Mutations in an antibody Fv directed at a Pacificispira spongiicola thioesterase

The target was a thioesterase from Pacificispira spongiicola, possibly a single domain of it: MLPNDGDLSLPLSLACPIEWTDYNGHMNVAYYARAFDIASAAFLSSTESPAAPLTLLRSRIDYRREVLEGAELRFDIRILPSAPDSGPHLAIFMMARPENGAESYLAAVEQREFRRP

The starting Fv, with its heavy chain (HC) and light chain (LC) each numbered sequentially, was: VH: QVQLQESGPGLVKPSETLSLTCTVSGGSITTSVYLWGWIRQPPGKGLEWIGSIFNRGRTAYNPSLKSRVTISVDTSKNQFSLKMNSMTAADTAVYYCARLLLDVNVAGYTLTWSDRAYWGQGTLVTVSS VL: QSALTQPPSVSGAPGQRVAISCTGSSAYIGANSKVHWYQQLPRTAPKLLIYGNTFRESGVPDRFSGSQSGTSASLVITGLQPEDEADYFCQSYNSSTRITVFGTGTKVTVL

Here is the predicted structure of the unmutated complex.
Amino acid sequence: MLPNDGDLSLPLSLACPIEWTDYNGHMNVAYYARAFDIASAAFLSSTESPAAPLTLLRSRIDYRREVLEGAELRFDIRILPSAPDSGPHLAIFMMARPENGAESYLAAVEQREFRRP
Amino acid sequence: QVQLQESGPGLVKPSETLSLTCTVSGGSITTSVYLWGWIRQPPGKGLEWIGSIFNRGRTAYNPSLKSRVTISVDTSKNQFSLKMNSMTAADTAVYYCARLLLDVNVAGYTLTWSDRAYWGQGTLVTVSS
Amino acid sequence: QSALTQPPSVSGAPGQRVAISCTGSSAYIGANSKVHWYQQLPRTAPKLLIYGNTFRESGVPDRFSGSQSGTSASLVITGLQPEDEADYFCQSYNSSTRITVFGTGTKVTVL
Repeated sequence: MLPNDGDLSLPLSLACPIEWTDYNGHMNVAYYARAFDIASAAFLSSTESPAAPLTLLRSRIDYRREVLEGAELRFDIRILPSAPDSGPHLAIFMMARPENGAESYLAAVEQREFRRP
Repeated sequence: QVQLQESGPGLVKPSETLSLTCTVSGGSITTSVYLWGWIRQPPGKGLEWIGSIFNRGRTAYNPSLKSRVTISVDTSKNQFSLKMNSMTAADTAVYYCARLLLDVNVAGYTLTWSDRAYWGQGTLVTVSS
Repeated sequence: QSALTQPPSVSGAPGQRVAISCTGSSAYIGANSKVHWYQQLPRTAPKLLIYGNTFRESGVPDRFSGSQSGTSASLVITGLQPEDEADYFCQSYNSSTRITVFGTGTKVTVL
């Protein structure tokens, strides 16, 4: 199910840190997952007064393109429909904008599901 | 594209209450991740943040103004409002409404909610008898 | 310590480099916050230039750049143009208190 434009599209920005990259300056694949964890946590903490910490149940990451050191990572986060007995379902789109000013591109997409609190 | 427009009186008598409304178009104020703020600028002076409101009604106010300021939201009209009591000549300023940038700290990293900052055109409020 | 301090004015000839500092306490400038920069042309609302310390907003020329170190942030304008004559404000937000702070403002004059 694709989210519609009326669902939350909330860009979060973070510079790709040097410690996330290999010696060639490319973001290590393990740090894509960490980046999604950070973006998810930032989103959930800013939705005001979450009742309790949520437990991640499932995550699926589609890797699209490399990310270079210093690129701006923008995370568009959408709330997906979820079953009544489950926690939130999120789609997180990692957009990257290179330092050289080239156009932003989709670097990766995650769908994640949380346990009901 | 989001647009903001201030409305309200341009003249207020000393000791009276200022009431301003910001109408938001091209976007909804019900999202919980945006700051909807009031900022003022006395003629020839800098910007002073008055206060902000989130979609669930939580507010934060400039400590120096907090005792006389109330910010509220009307979700049915997609508007948020400023009430400021006990106006004096020192309160003469251009008043702006804005959607402000919000930062969040997670795991030692700071992320910015950066969809865009939007400002109204501003409205001059003069406090004079 | 609770405010962001900027020099009242800076000036430069066309083509020159000017720098605007923004200093404050660790509550507003440091590892837990980002500095944003606004340009305000005469009789207009502020316009976002730089967000997240270093990122240029869409349409902002690359002669504008931002940086942050310690409890200080800086906006640099290279290749100064007459249309850059304006007031410039830094801004930050403290997520613990939900308080927004604007810097004292800097008038840039092009000679």

All structures and binding changes described here were predicted by computation rather than observed.

Round 1 introduced HC S32K + HC F54V + HC W113E, for which the computed result was much weaker binding. No reliable complex was obtained. HC S32 and HC F54 had made no stable contact, whereas HC W113, in CDR-H3, had lain against target L10, P11, L12 and F43 and both contacted and hydrogen-bonded to target S46. Replacing a large ring with a carboxylate on this mostly nonpolar surface was the likeliest cause, although it was not tested alone.

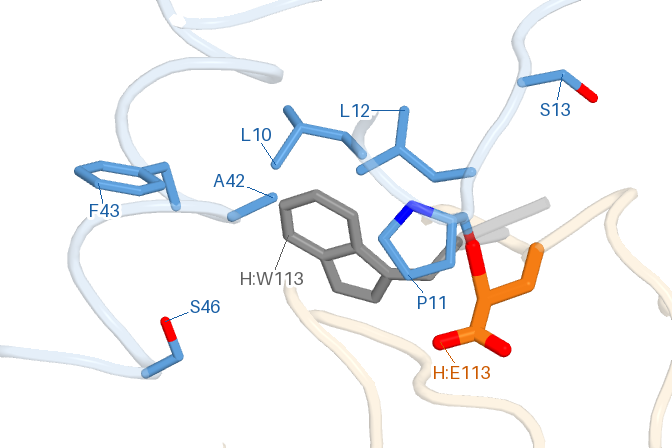
HC W113E with target L10, P11, L12, F43 and S46, showing the old side chain in gray, the new one in orange and target residues in blue. Each close-up shows one of several predicted models, with close polar atoms joined by dashes; a bond that most other predictions lack is treated as absent in the text.

In round 2, the HC T31I variant was predicted to bind more avidly than the starting design. This CDR-H1 threonine had rested against target L8, while the isoleucine only grazed target L10. A nonpolar side chain may have suited the neighboring leucines, but so light a contact did not clearly explain the gain. The variant became the current lead.

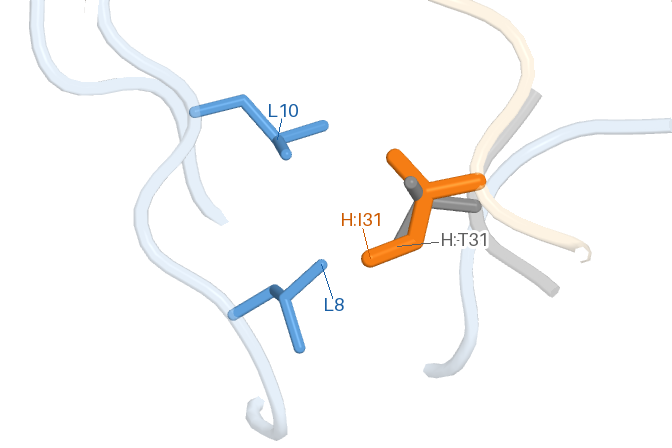
HC T31I with target L8 and L10.

In round 3, the predicted affinity conferred by HC V104H + HC V106M + HC T112K fell far below that of the current lead. The model could not place the variant with confidence. Within CDR-H3, HC V104 had contacted target A42, HC V106 had covered target I38, A41 and A42, and HC T112 had formed a main-chain hydrogen bond with target S13. Larger residues may have crowded the target helix where the valines sat, but the three effects could not be separated.

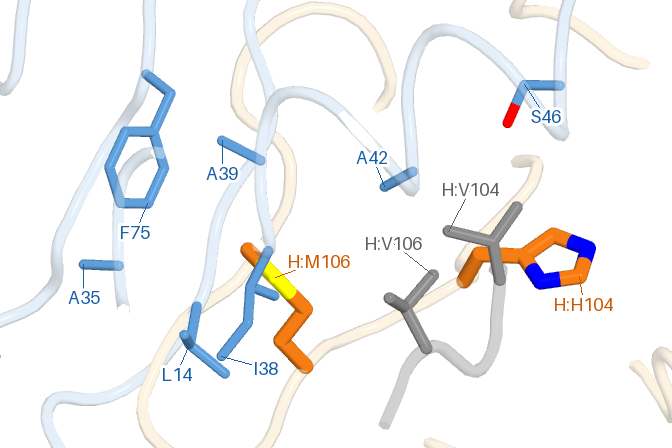
HC V106M and HC V104H, overlaid on the earlier design's pose, with target residues including I38, A42 and S46.

Round 4 tested LC F55Y, and the computed outcome was much weaker binding. The CDR-L2 phenylalanine had nestled against target L14, A15 and E72, and with tyrosine no dependable binding mode emerged. Since only a hydroxyl was added, the site may have lacked room or a partner for a polar ring tip.

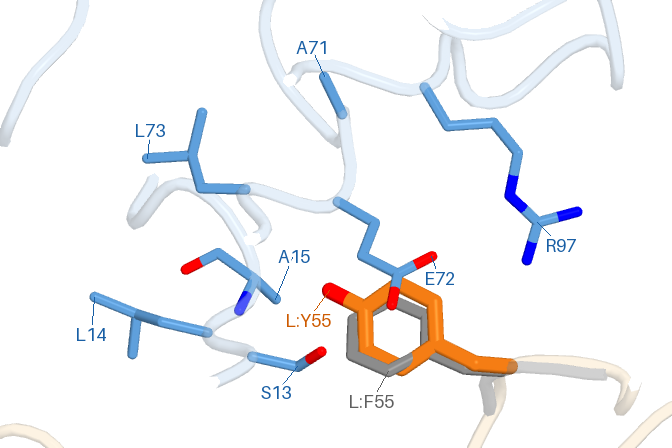
LC F55Y, overlaid on the earlier design's pose, with target residues including L14, A15 and E72.

In round 5, the HC Y34F + HC T112Q + LC Y51L variant was expected to bind far less avidly than the current lead. HC position 34, in CDR-H1, lost a marginal contact with target P11. HC Q112 merely brushed target P11, L12 and S13, without the main-chain hydrogen bond. The framework residue LC Y51 had leaned on and hydrogen-bonded to target E72, and leucine, which has no polar side-chain group, kept neither interaction. Any of these losses could have contributed.

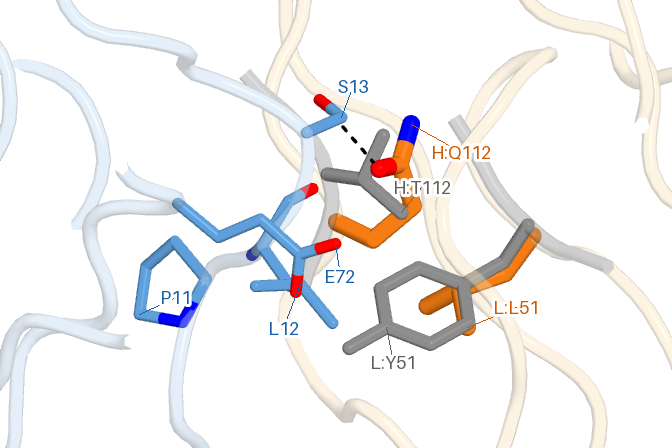
HC T112Q and LC Y51L with target P11, L12, S13 and E72.

In round 6, the modelled affinity conferred by HC T112Q alone trailed that of the current lead. The main-chain bond to target S13 survived, but the backbone of LC R56 lost its hydrogen bond to target R97. Threonine favors extended backbones and may therefore have paired better with this target strand. The penalty was smaller than in round 5, suggesting that the other mutations there had added to it.

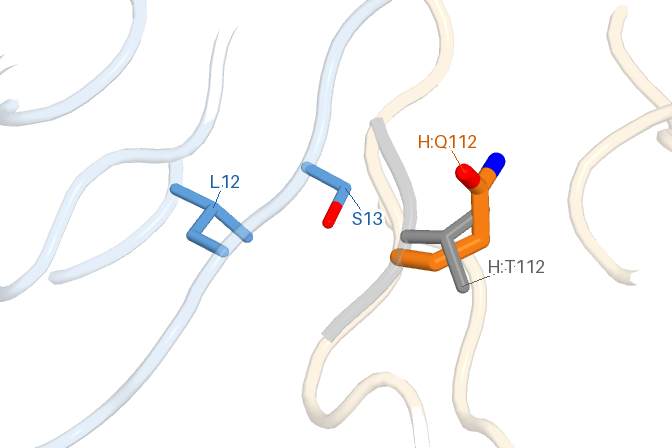
HC T112Q with target L12 and S13.

Round 7 introduced HC Y109F, for which much weaker binding was computed. The CDR-H3 tyrosine had sat against target P17, W20 and I38 and hydrogen-bonded to target E19 and W20. With phenylalanine, the placement of the Fv became uncertain. Because the ring was retained, the result pointed to the hydroxyl as an important anchor.

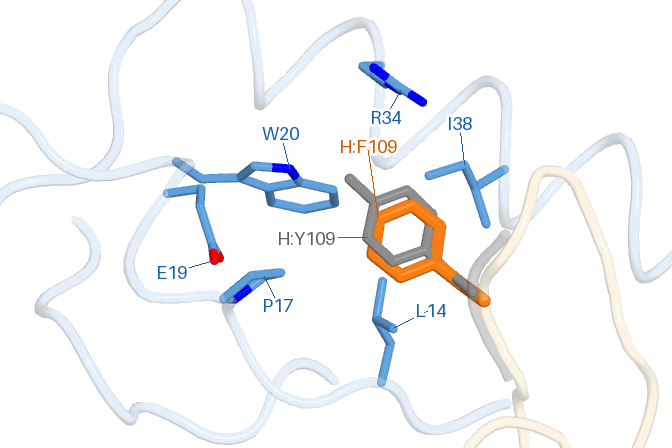
HC Y109F with target residues including P17, E19, W20 and I38.

In round 8, the LC F55I variant was predicted to bind far less avidly than the current lead. No credible complex formed in the model. Isoleucine is nonpolar but branched, and probably could not reproduce the flat contact with target L14, A15 and E72. Together with round 4, this suggested that the site needed the particular shape of phenylalanine.

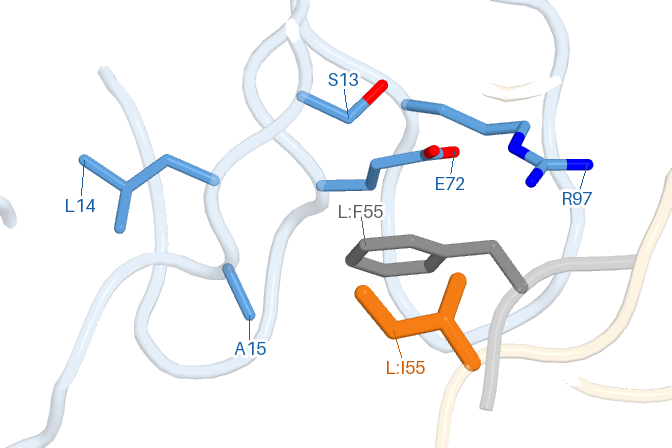
LC F55I with target residues including L14, A15 and E72.

In round 9, the predicted affinity conferred by HC L102R exceeded that of the current lead. The CDR-H3 leucine had no lasting contact, whereas the arginine lay against target S46, and HC Y34 gained a contact with target L10. No salt bridge appeared, so the benefit may have come from the reach of the longer side chain. The mutation joined HC T31I in the current lead.

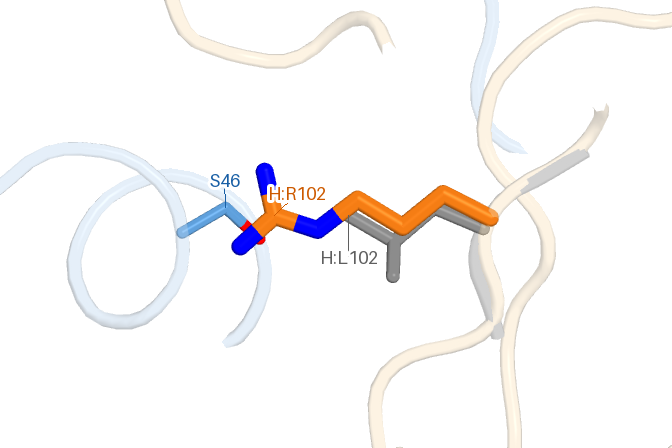
HC L102R with target S46.

Round 10 tested HC Y109W, and the computed outcome was much weaker binding. Tryptophan kept the contacts with target P17, W20 and I38 and added target L14, but the hydrogen bond to target W20 disappeared, as did the contact of HC R102 with target S46. As in round 7, an aromatic ring without the tyrosine hydroxyl appeared insufficient, even when it reached more of the target.

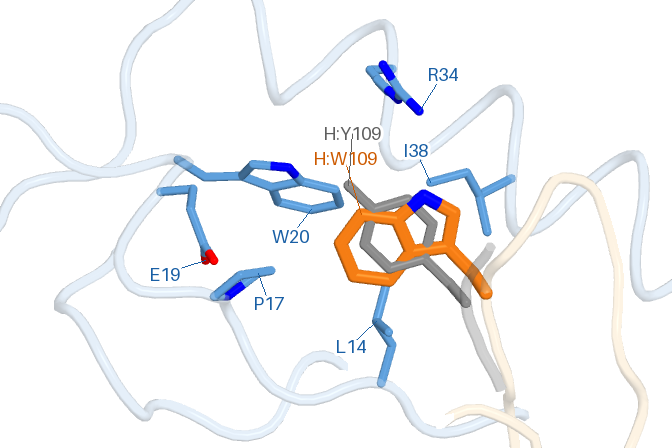
HC Y109W with target residues including L14, P17, W20 and I38.

In round 11, the HC N105P + HC S114T + LC K34L variant was predicted to bind far less avidly than the current lead. The Fv shifted on the target, and the main-chain hydrogen bond between HC S114 and target P11 gave way to a glancing contact. HC position 105 and LC position 34 had no stable contact before or after. A rigid proline or a branched threonine could each have distorted CDR-H3.

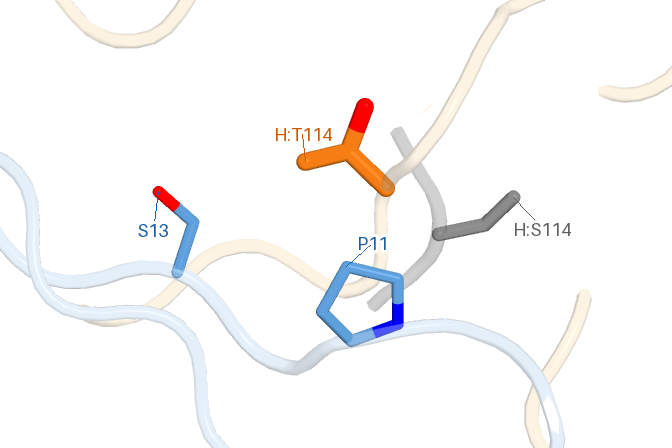
HC S114T with target P11 and S13.

In round 12, the modelled affinity conferred by LC Y51R lay far below that of the current lead. The tyrosine's hydrogen bond to target E72 was replaced by a salt bridge, but the arginine also came close to target R97. Repulsion between the positive charges plausibly outweighed the new ion pair, whereas neutral tyrosine could bind the acid without that cost.

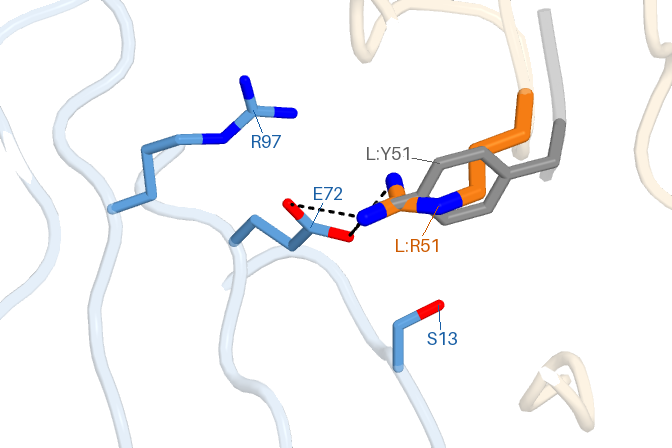
LC Y51R with target S13, E72 and R97.

Round 13 examined LC K34L alone, for which essentially unaltered binding was computed. Neither residue engaged the target from this CDR-L1 position, although HC N55 gained a contact with target E48. The loss in round 11 therefore probably arose from one or both CDR-H3 mutations. The current lead was retained.

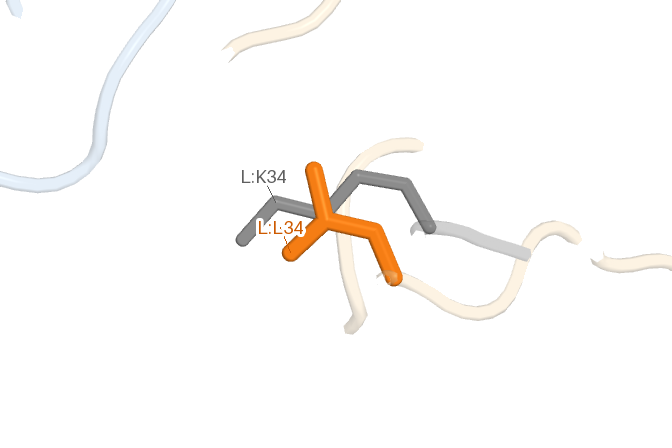
LC K34L, with no target residue near enough to be drawn.

In round 14, the HC T30S + LC N32G + LC E57P variant was expected to bind more avidly than the current lead. These positions, in CDR-H1, CDR-L1 and CDR-L2 respectively, had no stable target contact before or after, so contacts did not explain the gain. Glycine and proline may have changed the preferred loop conformations, but no single mutation could be credited. All three were carried into the current lead.

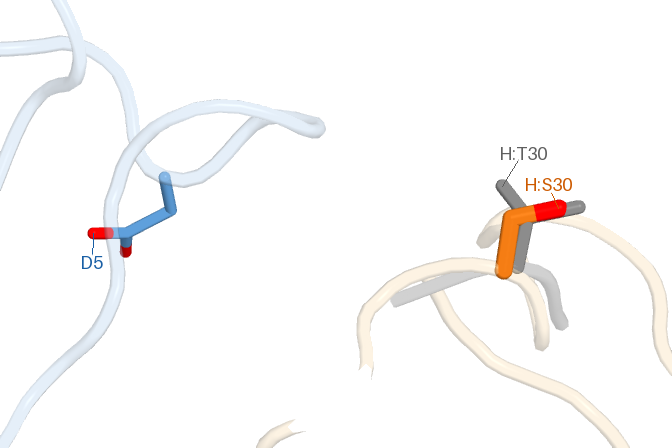
HC T30S with target D5.

In round 15, the predicted affinity conferred by HC A107K + HC Y109W + HC R116G fell far short of that of the current lead. HC A107 had only skimmed target R34, while the lysine formed a salt bridge with target D37 and contacted target I38 and A41. HC W109 stayed against target W20 and I38 but lost target P17 and the hydrogen bonds to target E19 and W20. HC position 116 made no stable contact in either form. HC S114 gained hydrogen bonds to target S13 and the P11 backbone, and HC D115 traded its salt bridge with target R74 for contact with target P11. Given round 10, the tryptophan could have accounted for the loss, leaving the value of the lysine unknown.

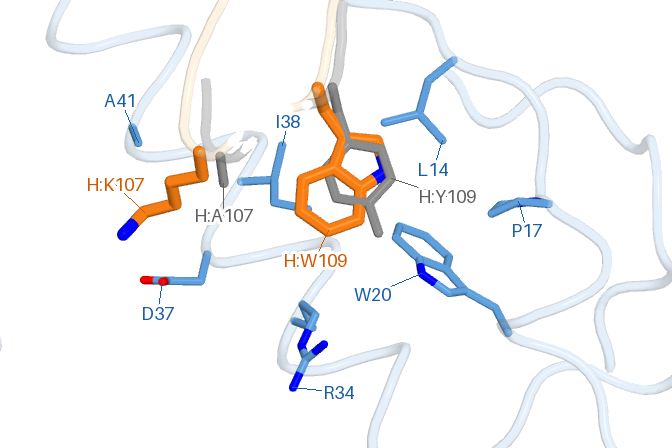
HC Y109W and HC A107K with target residues including W20, D37, I38 and A41.

Round 16 introduced HC F54W + HC R58K + HC D115S, for which much weaker binding was computed. In CDR-H2, HC position 54 still did not engage the target, and HC R58K removed both the packing and the salt bridge with target E48, despite preserving the charge. HC D115S abolished the salt bridge with target R74, and HC Y109 lost its hydrogen bond to target E19. The missing ion pairs were a plausible cause, although neither was tested separately.

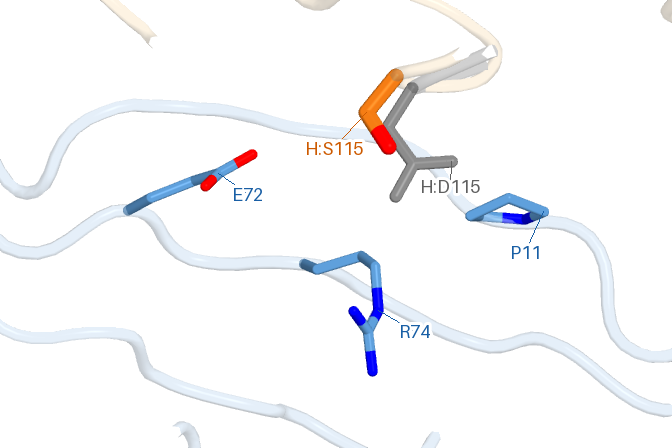
HC D115S with target P11, E72 and R74.

The best design overall was that of round 14, carrying HC T30S + HC T31I + HC L102R + LC N32G + LC E57P. It had a confidently modelled interface, in which HC I31 contacted target D7 and L10, and was predicted to bind far more tightly than the starting Fv. Its sequence was: VH: QVQLQESGPGLVKPSETLSLTCTVSGGSISISVYLWGWIRQPPGKGLEWIGSIFNRGRTAYNPSLKSRVTISVDTSKNQFSLKMNSMTAADTAVYYCARLLRDVNVAGYTLTWSDRAYWGQGTLVTVSS VL: QSALTQPPSVSGAPGQRVAISCTGSSAYIGAGSKVHWYQQLPRTAPKLLIYGNTFRPSGVPDRFSGSQSGTSASLVITGLQPEDEADYFCQSYNSSTRITVFGTGTKVTVL

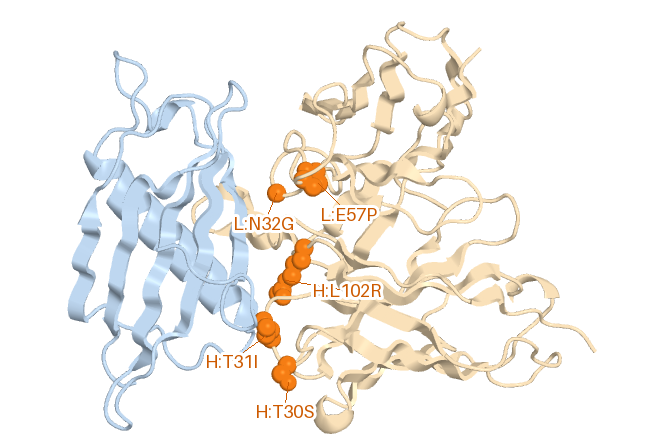
The final complex, with the target in pale blue, the Fv in pale orange and side chains differing from the start as orange spheres.

Overall, the predictions favored preserving the CDR-H3 contacts. Tyrosine at HC 109 supplied both a ring and hydrogen bonding to target E19 and W20, and threonine at HC 112 suited main-chain pairing with target S13. HC W113 covered target L10 to L12, F43 and S46, while the compact nonpolar HC V104, V106 and L111 met the helix bearing target I38 and A42. These last four residues were never varied individually, so their requirements were less certain. The light chain fared best with phenylalanine at LC 55, against target L14 and A15, and a neutral hydrogen-bonding tyrosine at LC 51, beside target E72. Combined mutations also gave tentative support to keeping the ion pairs of HC R58 with target E48 and HC D115 with target R74.

Predicted gains came from positions with little or no initial contact, through isoleucine at HC 31, arginine at HC 102 and the combined loop mutations of round 14. The predictions disfavored removing the HC Y109 hydroxyl, altering the LC F55 ring, putting glutamine at HC 112 and placing a positive charge at LC 51 near target R97.